Engineer: The target is the lipocalin/cytosolic fatty-acid binding domain-containing protein from Oikopleura dioica, or possibly one domain of it: MVPKEIQNLAATWKQTGQENIDKQLEAAGLGWAKRKIAVNLSTTVTFSFPDDDTFYVDFVTKVMSKKEKFSISKVTKHKNFLDEDVESELFVEDGHLVMVTKGGSPGEIRTVRIVEGDKLTIKTTVVKKNVTGIRTFERQK

The starting minibinder is: GVTEEELDELYKEAARKAKDPFLLLDVIYRVVNGGDGEVEIDTDDEEEAEVLRELVRALRRYLRQQ

Backbone model:
């Protein structure tokens, strides 16, 4: 059973705002072009839990889409946005889903997904530089 | 060489002339993923096309410096 505290992530979410994303992406090592694209494209993200151990992240923009699969209980090996091999681990902290990603050039990346009713806040931190970017979303029907 | 500030100025100029903001971002995406390959600029507006071509040239120069 997926932890009750994070079951409400399962929805489609449309971006409503962002803060400090350019600086967070710069701290993560993204160049000018990738930052310009990421900052200027609205994101729609769908989260789902197809079974007790699987978390899907499906995001879509006007220029690209990507679907990622994560294990809730085990470390997942995948590629970061710099196309580097990384490992991610999921856990629940203070009632929120936390993802810690390691192994890439930016070092540890910490992503916290906070649901408050029909609002979602995603905070992404480049830990070694202490730089956090924030995206906000609204739940879709 | 080409600086991020120079790229930002070209981006702003292209955004002012863009009839479709998606075209500008698509052009940038294609340069990043296509390297030195041909980038089709799908517009009838010569001013828009000229700014986008200038941005493409500047962005390629910047990327080679990295």
């Amino acid at each position: 059973m997926v932890p009750k505290e994070i079951q409400n992530l399962a929805a489609t979410w449309k971006q409503t705002g962002q803060e400090n994303i350019d600086k967070q992406l710069e701290a993560a090592g993204l160049g000018w072009a990738k930052r310009k694209i990421a900052v200027n494209l609205s994101t729609t993200v769908t989260f789902s839990f197809p079974d007790d151990d699987t978390f899907y992240v499906d995001f879509v923009t006007k220029v690209m889409s990507k679907k990622e699969k994560f294990s809730i209980s085990k470390v997942t090996k995948h590629k970061n946005f710099l196309d580097e091999d990384v490992e991610s681990e999921l856990f629940v902290e203070d009632g929120h889903l936390v993802m810690v990603t390691k192994g890439g050039s930016p070092g540890e990346i910490r992503t916290v997904r906070i649901v408050e009713g029909d609002k979602l806040t995603i905070k992404t931190t480049v830990v070694k530089k202490n730089v956090t970017g924030i995206r906000t979303f609204e739940r879709q029907k | 060489g080409v600086t991020e500030e120079e790229l930002d100025e070209l981006y702003k100029e292209a955004a002012r002339k863009a009839k479709d903001p998606f075209l500008l971002l698509d052009v940038i995406y294609r340069v990043v993923n296509g390297g030195d390959g041909e980038v089709e600029i799908d517009t009838d507006d010569e001013e828009e096309a000229e700014v986008l071509r200038e941005l493409v040239r500047a962005l390629r120069r910047y990327l080679r410096q990295q």

Analyst: All structures and binding outcomes here are computed predictions, not laboratory measurements.

Engineer: After substituting Leu7 to Val and Phe22 to Ile, how well does this binder bind?

Analyst: Probably less well than before. Val7 in helix 1 still rests against the target's Trp32. In helix 2, Phe22 lies against the target's Lys62 and Val63, but Ile22 reaches only Lys62. The binder's Leu59 also loses target Ala33, and its Tyr62 loses Trp32. Smaller side chains may loosen the fit, though neither substitution can be singled out. The starting design remains the template.

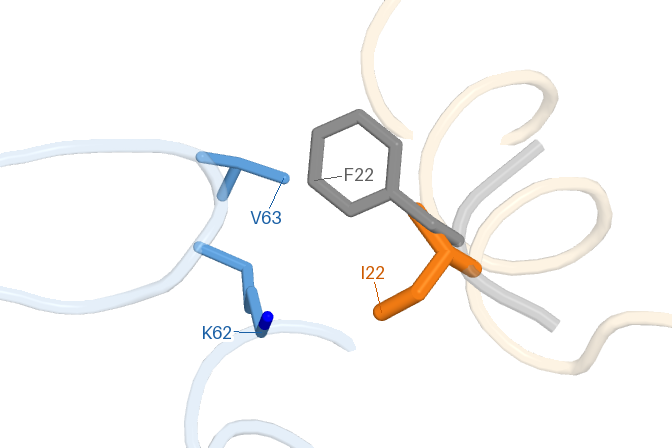
Phe22 to Ile beside target Lys62 and Val63, with the old side chain in gray, the new in orange and target residues in blue. Throughout, dashed lines are the polar contacts of just the one model drawn; only those that persist from model to model count as bonds in the text.

Engineer: True or false: compared with the template, Asp8 to Glu with Tyr11 to Gln changes binding very little.

Analyst: False; predicted binding deteriorates sharply, and no reliable complex emerges. In the template's helix 1, Asp8 hydrogen-bonds to target Trp32 and forms a salt bridge with Lys36, while Tyr11 presses against both and hydrogen-bonds to Asn40. Lengthening the acid while removing the ring may undo that network.

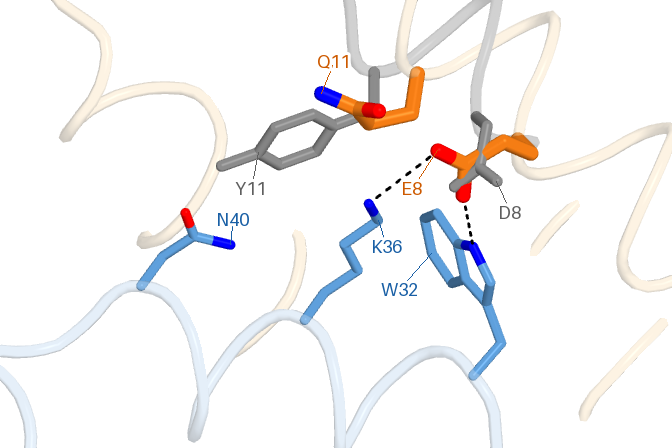
Tyr11 to Gln and Asp8 to Glu, with target Trp32, Lys36 and Asn40.

Engineer: Would Asp8 to Ile alone make the binder worse or better?

Analyst: Much worse, by prediction, with its placement left uncertain. Isoleucine can neither accept a hydrogen bond from target Trp32 nor pair with the charge on Lys36, which suggests these polar interactions help anchor helix 1.

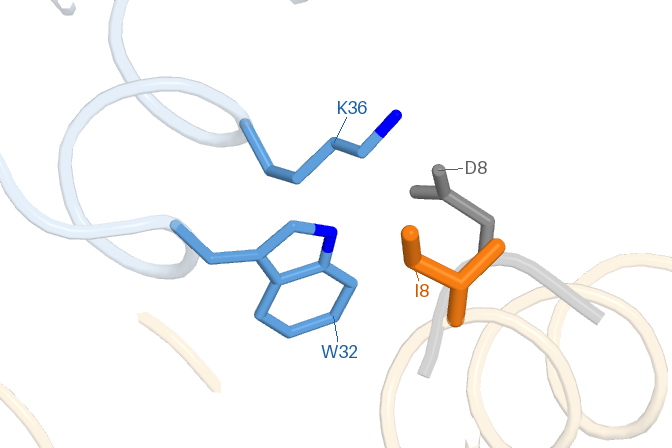
Asp8 to Ile, with target Trp32 and Lys36.

Engineer: Good or bad for binding: Glu4 to Ile?

Analyst: Very bad in the model, which cannot settle on a bound arrangement. Glu4, early in helix 1, leans on target Trp32 and forms a salt bridge with Arg35. Isoleucine removes a possible repulsion from the target's Glu26, but losing a flexible, charged side chain appears to cost more.

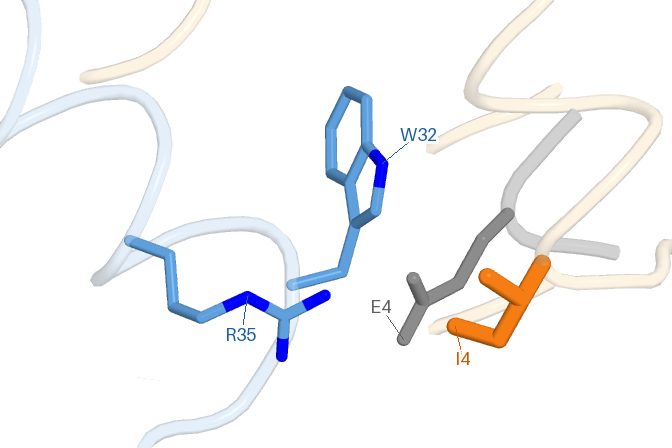
Glu4 to Ile, with target Trp32 and Arg35.

Engineer: Is Leu55 to Lys likely to strengthen binding?

Analyst: No, it probably weakens it greatly, and there is no dependable docked structure. Leu55 in helix 3 only grazes target Trp32, so lost contact explains little. A charge here might disturb the packing of the binder's own helices.

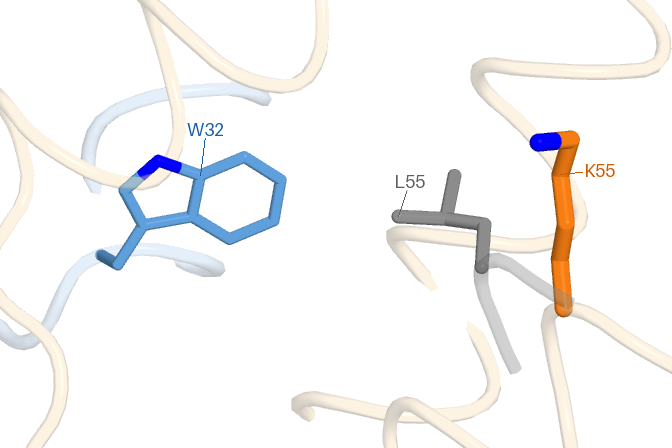
Leu55 to Lys near target Trp32, with the variant superimposed on the template's pose.

Engineer: Does Leu25 to Met improve binding, or is it a liability?

Analyst: Neither; it's predicted to be about neutral. Leu25 in helix 2 sits against target Asn40 and Leu41, and the more flexible methionine also reaches Ile37 and Val63. Meanwhile, the binder's Leu59 loses target Ala33 and its Tyr62 loses Trp32, so gains and losses may cancel. The template stays as it is.

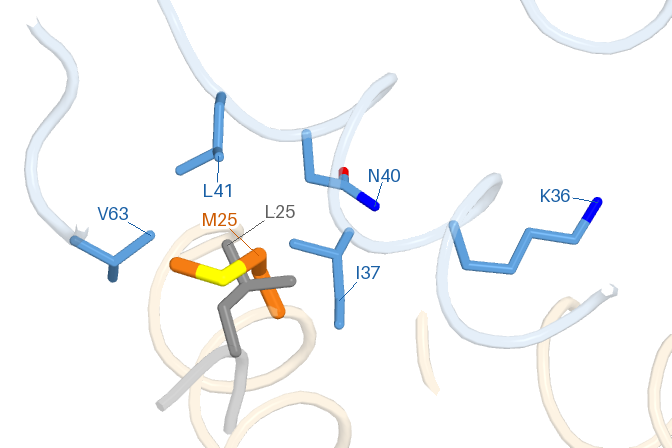
Leu25 to Met, with target Lys36, Ile37, Asn40, Leu41 and Val63.

Engineer: How does the binder fare after Asp8 to Ser and Phe22 to Trp?

Analyst: Probably far less well than before. Ser8 keeps the hydrogen bond to target Trp32 but has no charge for Lys36. Trp22 keeps target Lys62 and trades Val63 for Leu41, which the binder's Leu25 no longer contacts. The missing salt bridge is a plausible cause, but the bulkier ring may contribute.

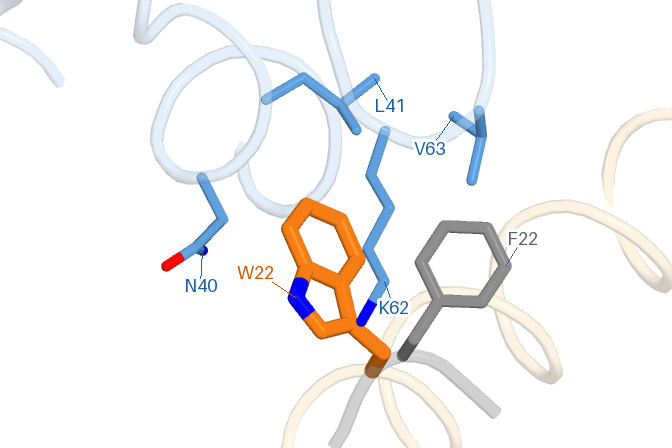
Phe22 to Trp, with target Asn40, Leu41, Lys62 and Val63.

Engineer: True or false: Phe22 to Glu with Asp26 to Val makes little difference to binding.

Analyst: False; predicted binding improves. Glu22 gives up target Val63 but still lies along Lys62, now forming a salt bridge with it. Lysine offers both a hydrocarbon stem and a charged tip, and glutamate can use both. Binder position 26, also in helix 2, only brushes Val63 before and after. The salt bridge is the visible gain, though the valine may share the credit. This variant becomes the template, carrying both substitutions forward.

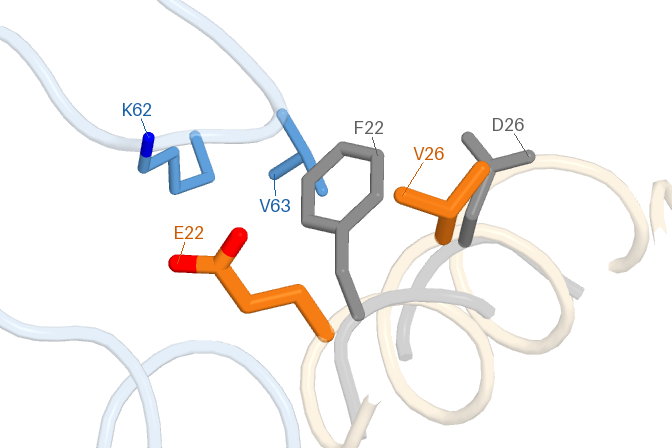
Phe22 to Glu and Asp26 to Val, with target Lys62 and Val63.

Engineer: Would Ile28 to Glu with Leu59 to Ile make binding worse or better?

Analyst: Much worse, the model suggests, and it finds no convincing way to dock the binder. Ile28 in helix 2 covers target Trp32, Ala33 and Ile37, while Leu59 in helix 3 meets Trp32 and Ala33. Burying an acid against that nonpolar patch would be costly, and the changed branching at 59 may also fit poorly.

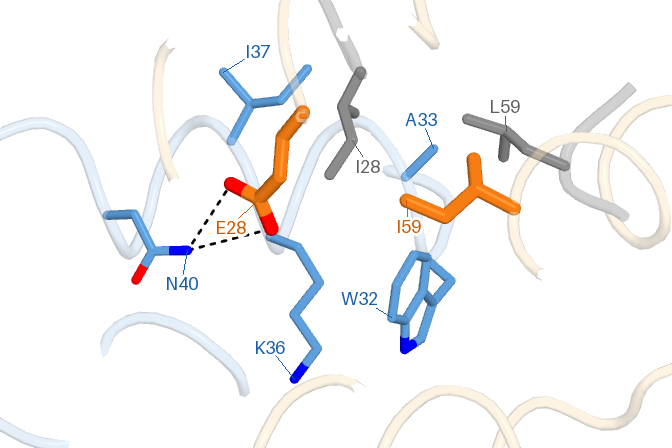
Ile28 to Glu and Leu59 to Ile, with target Trp32, Ala33, Lys36, Ile37 and Asn40.

Engineer: Good or bad for binding: Glu4 to Phe with the binder's Val32 to Tyr?

Analyst: Predicted to be very bad, with no trustworthy bound structure. Phenylalanine cannot replace the salt bridge from Glu4 to target Arg35, echoing the isoleucine result. The binder's Val32 in helix 2 only skims target Ala33, yet a tyrosine there might crowd the interface. Either could be responsible.

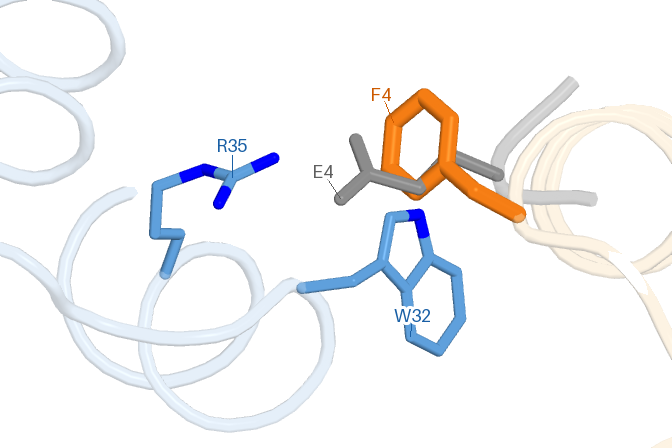
Glu4 to Phe, with target Trp32 and Arg35.

Engineer: Are Asp8 to Glu and Leu59 to Glu together likely to strengthen binding?

Analyst: No, they probably weaken it greatly. Glu8 preserves the hydrogen bond to target Trp32 and the salt bridge with Lys36. Glu59 still meets Trp32 but loses Ala33. The binder's Val32 picks up target Lys34, while its Tyr62 leaves Trp32. Suspicion falls on the charge placed in a nonpolar spot at 59, although Glu8 is not cleared.

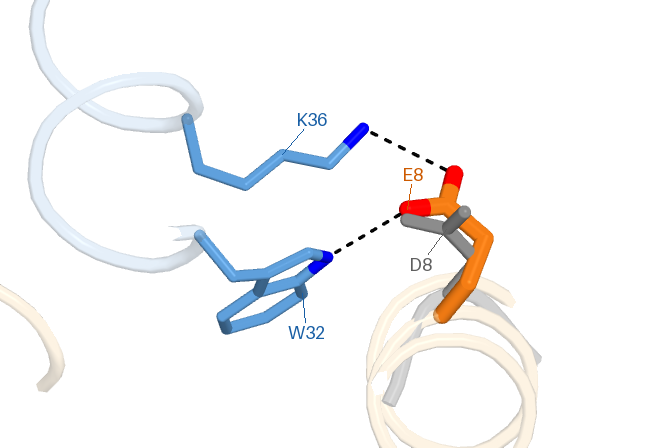
Asp8 to Glu, with target Trp32 and Lys36.

Engineer: Does Leu59 to Met alone improve binding, or is it a liability?

Analyst: It's a large predicted liability. Met59 keeps target Trp32 but loses Ala33, and helix 2 rearranges its contacts. Binder residues Val26, Ile28 and Val32 gain target Lys62, Lys36 and Ile37, respectively. However, Glu22 loses its salt bridge, Leu25 loses target Leu41, and Ile28 loses Trp32. Leucine's shape seems to matter here, beyond its being nonpolar.

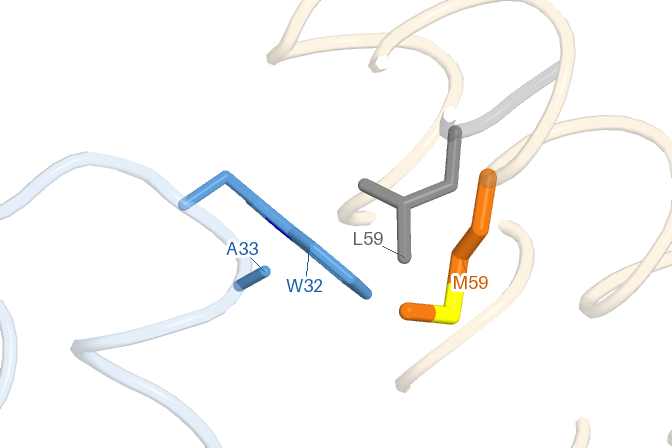
Leu59 to Met, with target Trp32 and Ala33.

Engineer: After Ile28 to Val, how well does it bind?

Analyst: Probably less well than before. Valine is one carbon shorter, and it keeps target Ala33 and Ile37 but no longer reaches Trp32. That extra reach to the ring appears to be worth having.

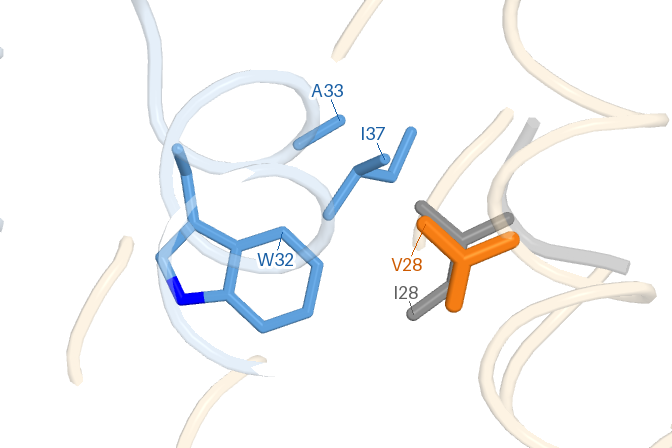
Ile28 to Val, with target Trp32, Ala33 and Ile37.

Engineer: True or false: Leu25 to Gly changes binding very little.

Analyst: False; predicted binding improves greatly. Leucine's packing against target Asn40 and Leu41 gives way to glancing contact with them and Ile37. The binder's Glu22 now nestles against Leu41 and hydrogen-bonds to the backbone of target Ser42. Its Tyr62 loses Trp32, and its Glu4 is no longer close to the like charge of target Glu26.

Glycine usually destabilizes a helix, but removing the side chain may let helix 2 settle closer to the target's loop. That would also fit methionine's extra contacts bringing no gain. The new template carries Gly25 along with Glu22 and Val26.

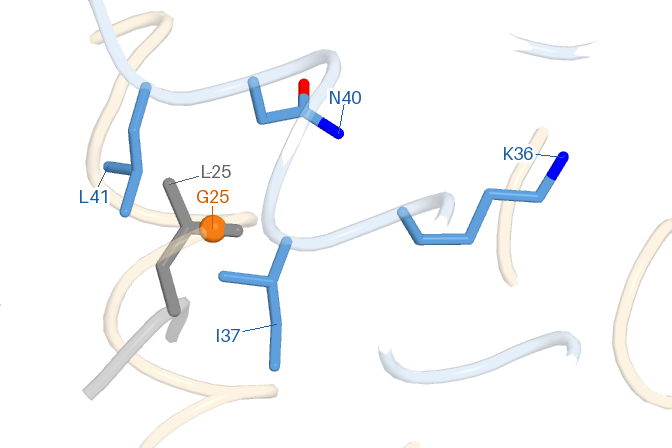
Leu25 to Gly, with target Lys36, Ile37, Asn40 and Leu41.

Engineer: Would Tyr11 to Ile make this binder worse or better?

Analyst: Far worse, according to the prediction. Ile11 still touches target Trp32 and Lys36 but cannot hydrogen-bond to Asn40. The binder's Ile28 shifts off Trp32 and Ala33 toward Lys36, and Glu22 gains packing against Ser42 but loses its salt bridge with Lys62. Tyrosine's ring and hydroxyl may hold the wider interface in register.

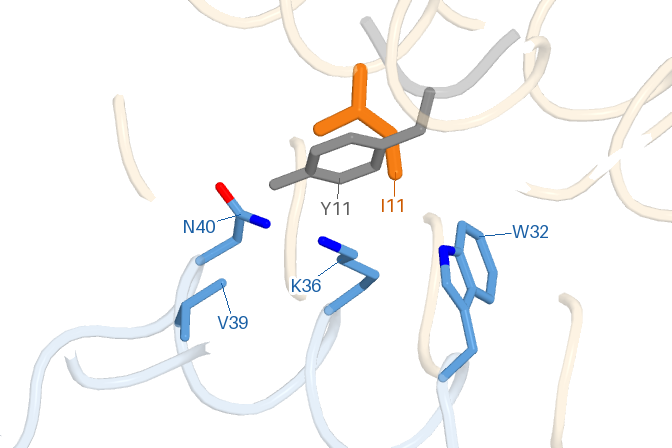
Tyr11 to Ile, with target Trp32, Lys36, Val39 and Asn40.

Engineer: Good or bad for binding: Glu22 to Leu?

Analyst: Bad, as modelled. Leu22 retains packing on target Lys62, but the salt bridge, the Ser42 backbone hydrogen bond and the Leu41 contact all disappear. As a lone substitution, this supports the idea that glutamate itself is valuable here.

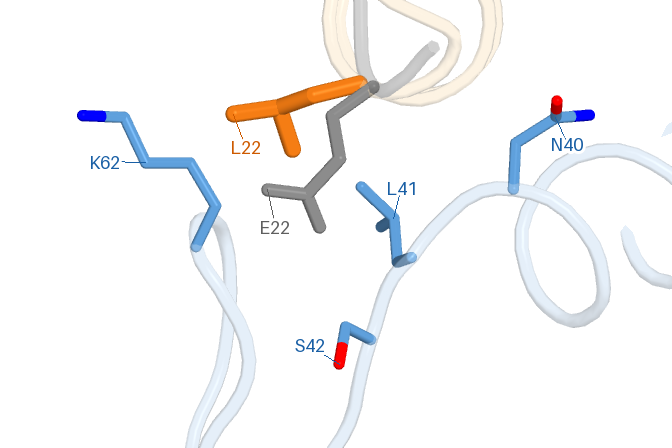
Glu22 to Leu, with target Asn40, Leu41, Ser42 and Lys62.

Engineer: Are Gly25 to Asn and Val26 to Asp likely to strengthen binding?

Analyst: No, they probably weaken it severely. From positions that scarcely touch the target, Asn25 now packs against Asn40 and hydrogen-bonds to its backbone, and Asp26 forms a salt bridge with Lys62. Yet the binder's Glu22 loses Leu41 and the Ser42 hydrogen bond, and Ile28 loses Trp32. A side chain at 25 may push the helix out again, though Asp26 could also be at fault. New polar contacts can come at the expense of better ones.

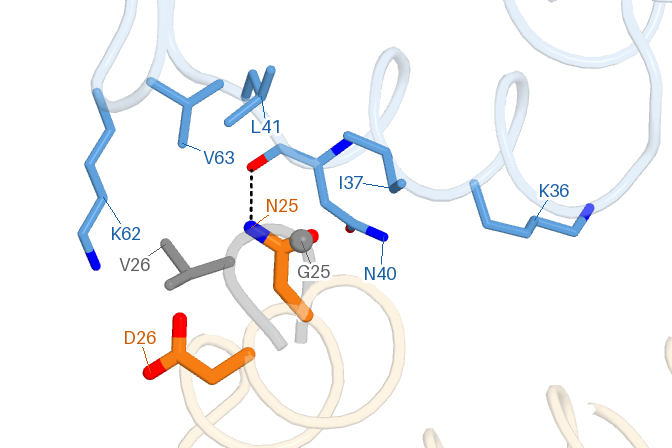
Gly25 to Asn and Val26 to Asp, with target Lys36, Ile37, Asn40, Leu41, Lys62 and Val63.

Engineer: Do Pro21 to Lys and Val26 to Ile improve binding, or are they a liability?

Analyst: Neither; the predicted effect is about neutral. Position 21, in the binder's loop before helix 2, only grazes target Asn40 with either residue. Val26 lightly touches target Leu41 and Val63, whereas Ile26 packs against Lys62, with no evident net benefit. The template is unchanged.

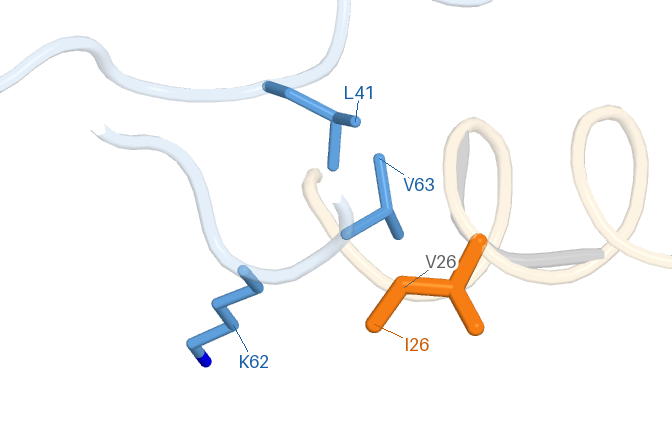
Val26 to Ile, with target Leu41, Lys62 and Val63.

Engineer: After Glu22 to Leu with the binder's Val32 to Ala, how well does it bind?

Analyst: Probably less well than the template. Leu22 contacts both target Leu41 and Lys62 this time, but again lacks the salt bridge and backbone hydrogen bond. Ala32, like the valine, only skims target Ala33 and Ile37. The outcome resembles Leu22 alone, so the missing polar interactions likely explain it.

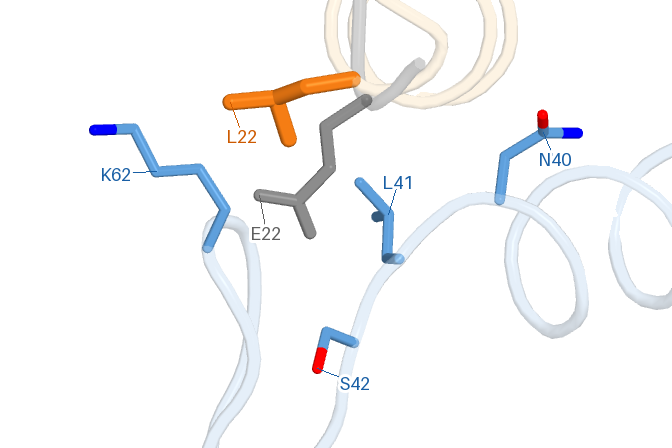
Glu22 to Leu, with target Asn40, Leu41, Ser42 and Lys62.

Engineer: Which design comes out best overall?

Analyst: The one with Phe22 to Glu, Leu25 to Gly and Asp26 to Val, which has a confidently modelled interface and is predicted to bind far better than the start: GVTEEELDELYKEAARKAKDPELLGVVIYRVVNGGDGEVEIDTDDEEEAEVLRELVRALRRYLRQQ

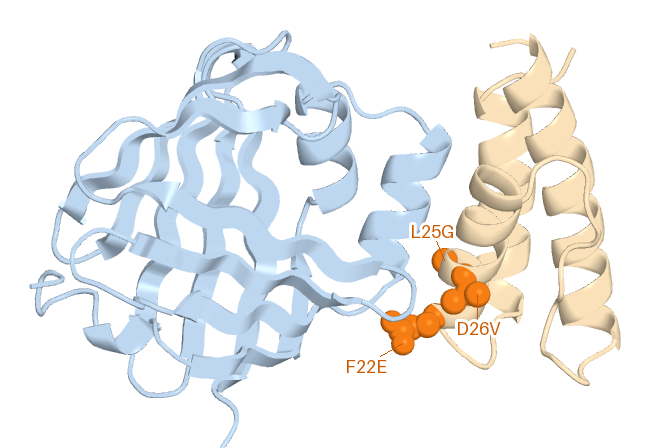
The whole final complex, with the target in pale blue, the binder in pale orange and side chains that differ from the start as orange spheres.

Engineer: What does this target want from a binder?

Analyst: The predictions favor a close fit around its Trp32, which the binder's Glu4, Leu7, Tyr11, Ile28 and Leu59 all pack against. Isoleucine at 28 and leucine at 59 are preferred even to similar nonpolar residues. Asp8 supplies a hydrogen bond to Trp32 and a salt bridge with target Lys36, and Tyr11 adds a hydrogen bond to Asn40. The binder's Leu24 also rests on Asn40, and its Tyr29 covers target Ile37 and Val63, though neither position is varied here.

Facing the target's loops, the predictions favor glutamate at 22, engaging Lys62 and the Ser42 backbone, and glycine at 25, apparently to make room. Valine suits 26, and isoleucine there with lysine at 21 does about as well.

They disfavor nonpolar replacements at 4, 8 and 22, loss of the tyrosine at 11, and lysine at 55. Variants with acids at 28 or 59 also fare badly, although each carries another substitution. Above all, the predictions warn against adding contacts that displace those of Glu22 and Ile28.